The binder, an 81-residue helical minibinder, covers a surface of Hamiltosporidium thioredoxin formed by the active-site tryptophan, the start of the following helix and nearby loops. All structures and outcomes here are computed, and none is confirmed experimentally.

Target: MLRHIQIESKEQYFDILKKNNTIGFVKMYATWCGPCNTMSKELERYSLPIPVNLYEIDIDKVSELAVEYKIRNIPALLVVTAEGKQIDLLLGYKDVNVFESLVTKHLDK

Starting binder: SNENLENFMIKALGKEMADTVKEIFAKEKTEENIIKKLREKASKAQIRRAKKLFEERAPLMDEEDRKHFKKFIDKFAKGVQ

Binder helices 1, 4 and 5 and an intervening loop surround target W32, with further contacts to target T31, G34, P35, N37, D60 and R72 to I74. Each trial mutates the binder and is compared with the baseline, the best design so far.

## Trial 1: N7A/F8G

The N7A/F8G variant is predicted to bind far less tightly than the baseline. In helix 1, N7 hydrogen-bonds to the backbone of target T31, and F8 rests against target W32. The mutations remove both the amide and the ring, and no reliable binding pose emerges.

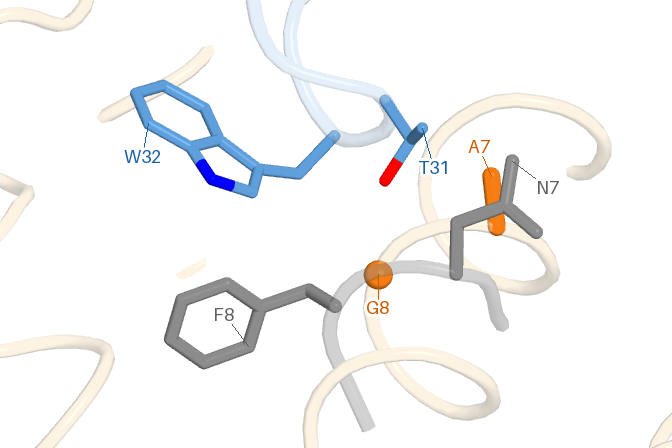
N7A/F8G beside target T31 and W32, with old side chains gray, new ones orange and target residues blue. Each close-up shows one of several predicted models, with close polar atoms joined by dashes; a bond that most other predictions lack is treated as absent in the text.

## Trial 2: N7D/D62A

N7D/D62A seems to diminish predicted affinity sharply. Aspartate resembles N7 in shape but cannot donate a hydrogen bond, which may matter at target T31. Alanine shortens the loop residue touching target P35. The binder's placement becomes uncertain.

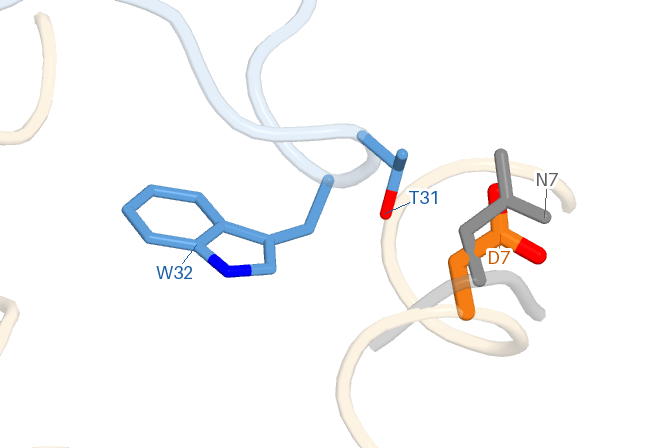
N7D near target T31 and W32.

## Trial 3: L60A/D65I

With L60A/D65I, the binder is expected to fall far below the baseline. L60, in helix 4, lies against target R72 and N73 and forms a backbone hydrogen bond with I74. Alanine could keep that bond but offers less packing surface, while isoleucine cannot reproduce the hydrogen bond from D65, in helix 5, to target G34. No dependable complex results.

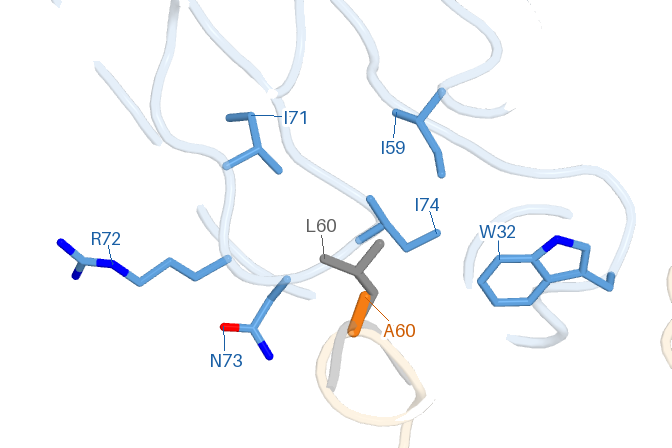
L60A overlaid on the earlier pose, near target W32, I59 and I71 to I74.

## Trial 4: N4H/F8L

N4H/F8L stands far behind the baseline in predicted binding. Both helix 1 residues contact target W32, and N4 also hydrogen-bonds to target N37. Histidine changes the hydrogen-bonding geometry and leucine lacks a flat aromatic face, so either could account for the unresolved pose.

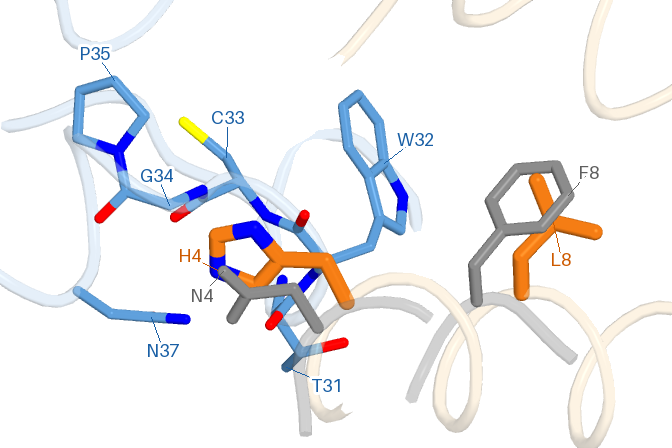
N4H/F8L overlaid on the earlier pose, near target T31 to P35 and N37.

## Trial 5: M61E/D65E

Following M61E/D65E, the target is predicted to be bound much more weakly. Glutamate puts a charge where loop residue M61 gives target W32 a nonpolar contact. D65E keeps its charge but may overreach the target G34 backbone. The binder has no well-defined position.

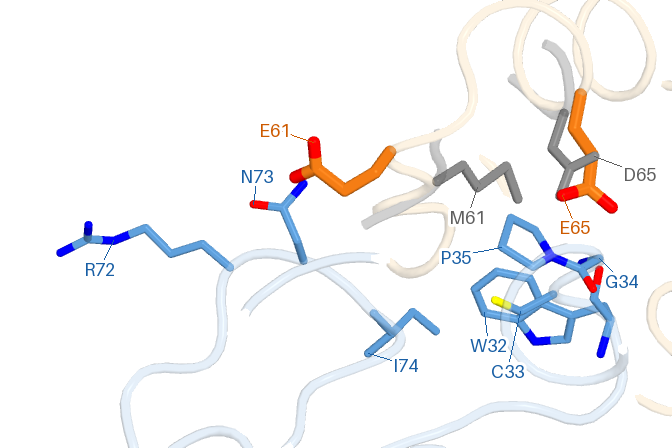
M61E/D65E overlaid on the earlier pose, near target W32 to P35 and R72 to I74.

## Trial 6: M9L/F69R

The modelled M9L/F69R complex is far weaker than the baseline, with no trustworthy pose. M9 makes no persistent target contact, whereas F69, in helix 5, leans on target W32. Replacing that ring with a flexible, charged chain is the likelier cause, though it is not tested alone.

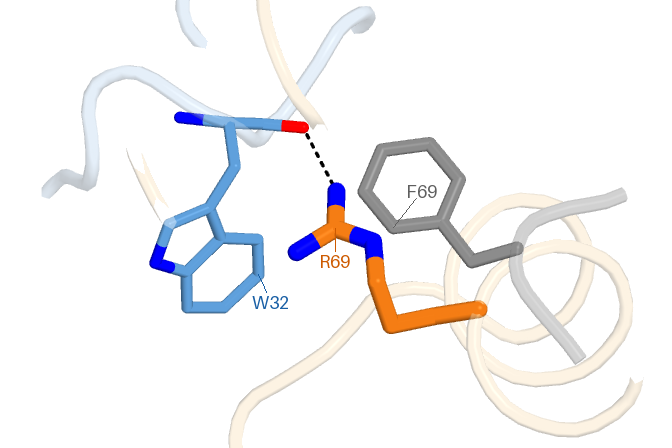
F69R beside target W32.

## Trial 7: F8I/R57K/M61R

F8I/R57K/M61R appears to reduce computed affinity greatly. All three original residues touch target W32, and R57, in helix 4, also forms a salt bridge with target D60. Lysine keeps the charge, but isoleucine removes a ring and arginine replaces a nonpolar contact. The docking becomes unreliable.

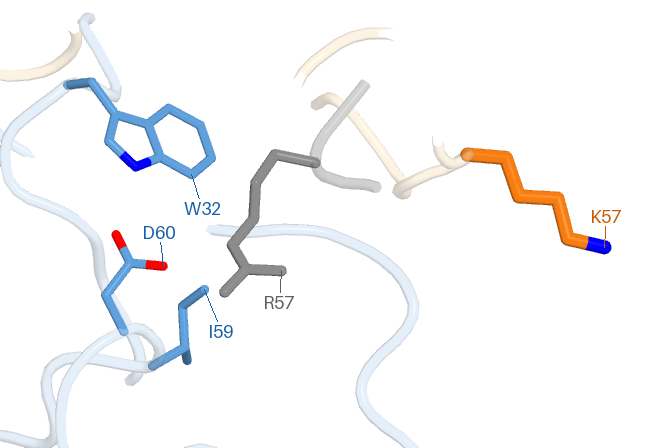
R57K overlaid on the earlier pose, near target W32, I59 and D60.

## Trial 8: E31I/F69Y

With E31I/F69Y, the binder is predicted to outbind the baseline. Tyrosine keeps the ring against target W32 and adds a hydrogen bond to that residue's backbone, plausibly explaining the gain. Position 31, in helix 3, has no lasting target contact before or after, although an indirect contribution is possible. Both mutations enter the baseline.

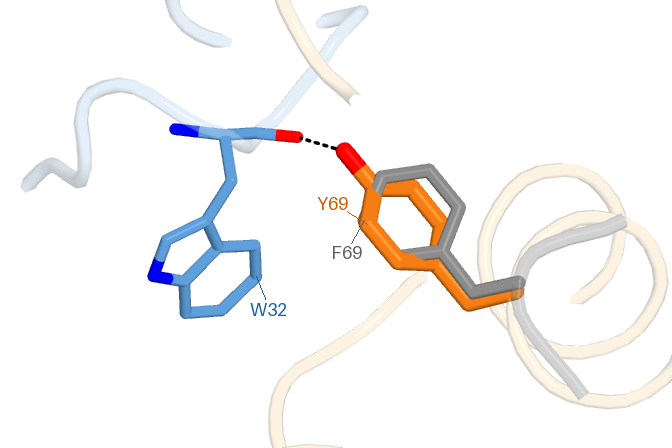
F69Y beside target W32.

## Trial 9: N4I/M61Y

N4I/M61Y ranks far below the baseline in expected affinity. Isoleucine cannot make N4's hydrogen bond to target N37, and a rigid tyrosine may fit poorly where flexible M61 meets target W32. The resulting pose is too uncertain to examine.

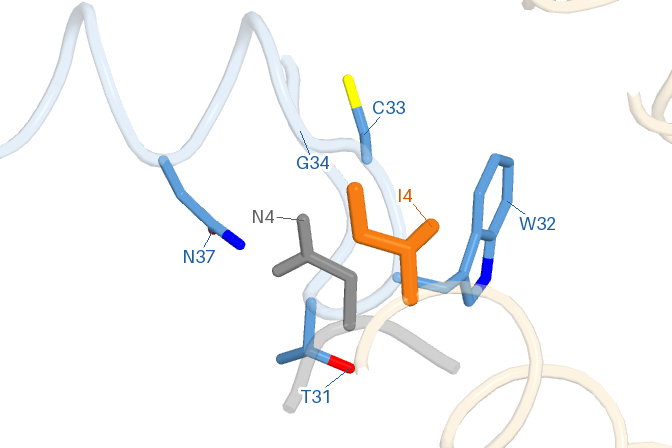
N4I near target T31 to G34 and N37.

## Trial 10: S43T/R57K

After S43T/R57K, the target is expected to be bound better than by the baseline. K57 preserves both the contact with target W32 and the salt bridge to target D60, while loop position 43 stays off the interface. Binder L60 gains contact with W32, and N4 loses its bond to target N37. These shifts do not clearly explain the gain, but the result suggests that F8I or M61R drove the loss in trial 7. Both mutations are carried forward.

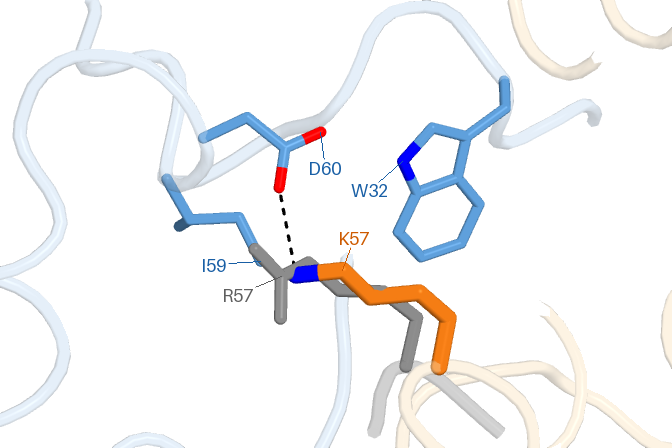
R57K near target W32, I59 and D60.

## Trial 11: E16D/L53K/D62G

The E16D/L53K/D62G variant is predicted to bind far less tightly than the baseline. Glycine gives up D62's contact with target P35 and may loosen the loop. Positions 16 and 53 have no sustained target contact but could affect the binder's fold. Binder N4 regains its bond to target N37, and L60 leaves target W32.

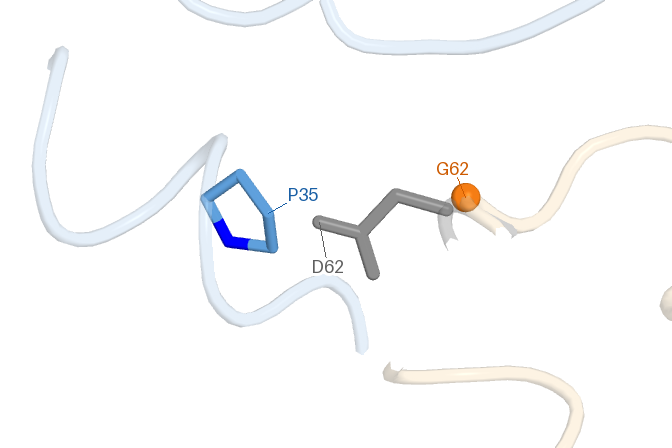
D62G beside target P35.

## Trial 12: L60K/Y69R

L60K/Y69R seems to cut modelled affinity severely, leaving no credible pose. Lysine brings a positive charge to where L60 meets target W32 and R72, and R72 may repel it. Arginine displaces the tyrosine that both packs against and hydrogen-bonds to W32.

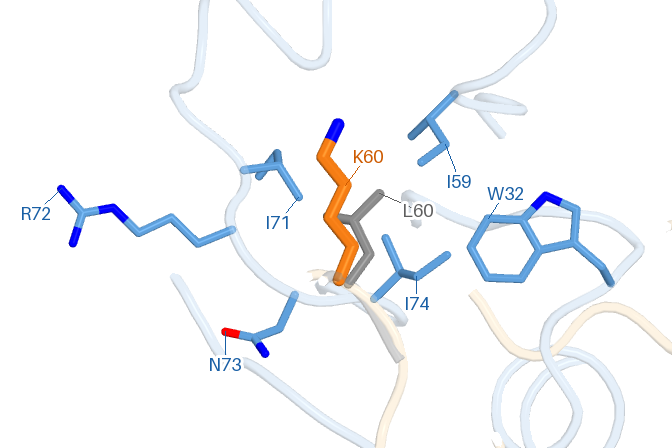
L60K overlaid on the earlier pose, near target W32, I59 and I71 to I74.

## Trial 13: N7H/K11R/D62W

As long as it carries N7H/K11R/D62W, the binder is expected to trail the baseline badly. Larger side chains replace N7 at target T31, K11 at target D60 and D62 at target P35. Crowding could explain why no clear binding mode remains, but the individual effects are unknown.

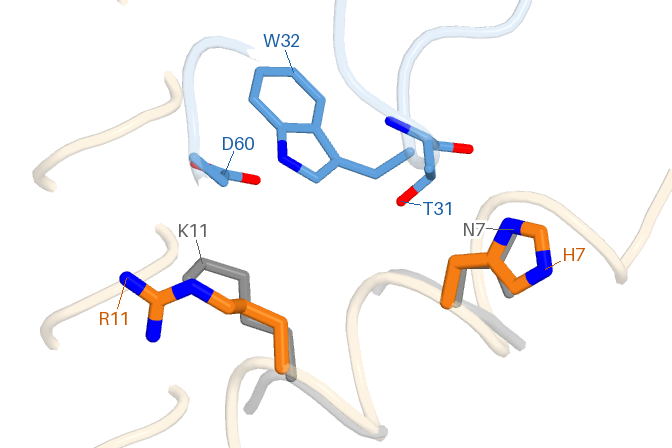
N7H/K11R near target T31, W32 and D60.

## Trial 14: N4D/M61G/D65F

N4D/M61G/D65F places far below the baseline in computed binding. N4, which now hydrogen-bonds to the target T31 backbone, loses its donor group. Glycine removes M61's packing against target W32, and phenylalanine cannot replace D65's bond to target G34. The complex is poorly defined.

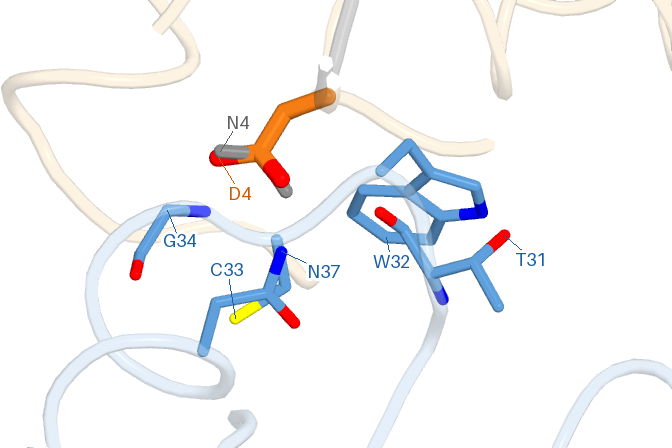
N4D overlaid on the earlier pose, near target T31 to G34 and N37.

## Trial 15: K11V/R66Y/H68F

Following K11V/R66Y/H68F, the target is predicted to be bound more tightly. Valine maintains the helix 1 contact with target D60, suggesting that no positive charge is needed there. Positions 66 and 68, in helix 5, make no consistent target contact either way. Binder N4 recovers its bond to target N37, and L60 trades target W32 for N73. Similar shifts accompany the loss in trial 11, so the contacts leave this gain unexplained. All three mutations join the baseline.

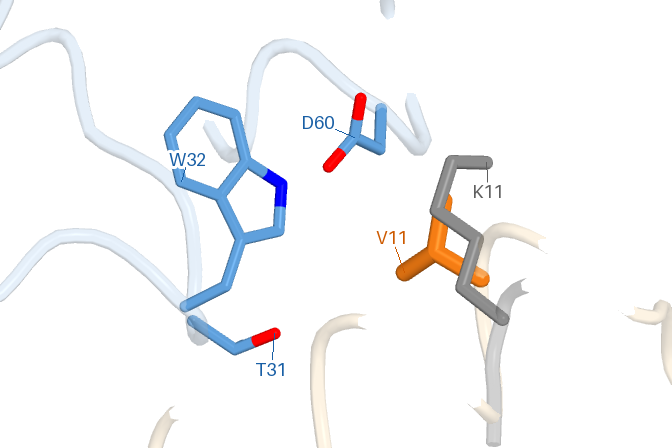
K11V near target T31, W32 and D60.

## Trial 16: F8M/Y69R

The F8M/Y69R complex is expected to be much weaker than the baseline. The mutations strip aromatic partners from target W32 and remove the tyrosine hydroxyl. As with the other variants carrying R69, no convincing pose is found.

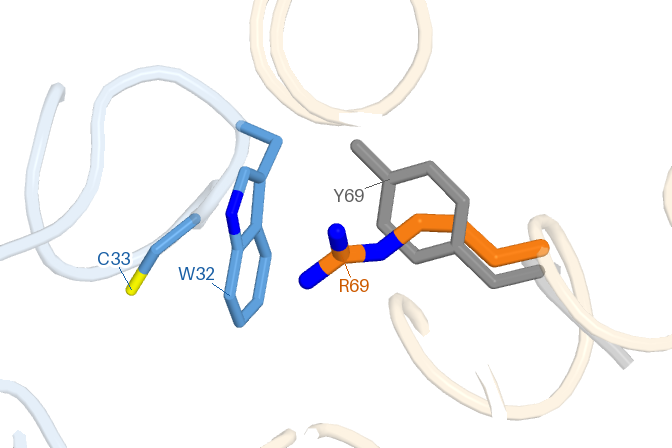
Y69R overlaid on the earlier pose, near target W32 and C33.

## Overall design and target preferences

The best design comes from trial 15 and carries K11V/E31I/S43T/R57K/R66Y/H68F/F69Y. It is predicted to bind far better than the starting binder, with a confidently modelled interface.

Final binder: SNENLENFMIVALGKEMADTVKEIFAKEKTIENIIKKLREKATKAQIRRAKKLFEEKAPLMDEEDYKFYKKFIDKFAKGVQ

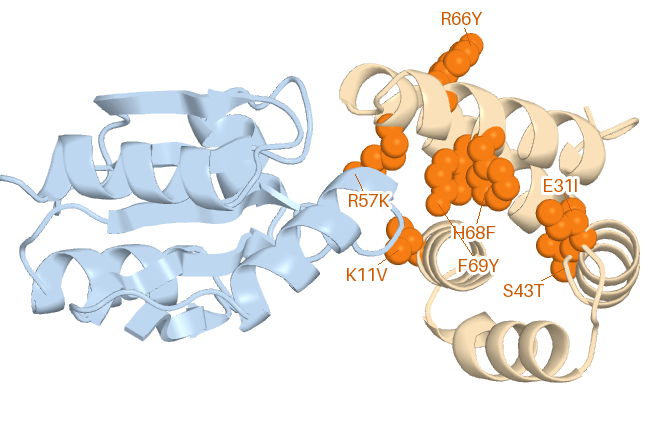
The final complex, with the target pale blue, the binder pale orange and side chains that differ from the start as orange spheres.

The predictions favor enclosing target W32 with an aromatic ring at binder position 8, methionine at 61 and tyrosine at 69, whose hydroxyl can reach the target backbone. They favor compact polar residues around this core: N4 for target N37, N7 for T31, D62 for P35 and D65 for G34. Leucine at 60 suits the target loop from R72 to I74. Near target D60, a positive residue at 57 supplies the salt bridge, while valine suffices at 11.

The predictions disfavor losing the rings at 8 and 69, charging positions 60, 61 or 69, and replacing the small polar contacts. Because every trial combines mutations, these position-specific preferences remain inferences.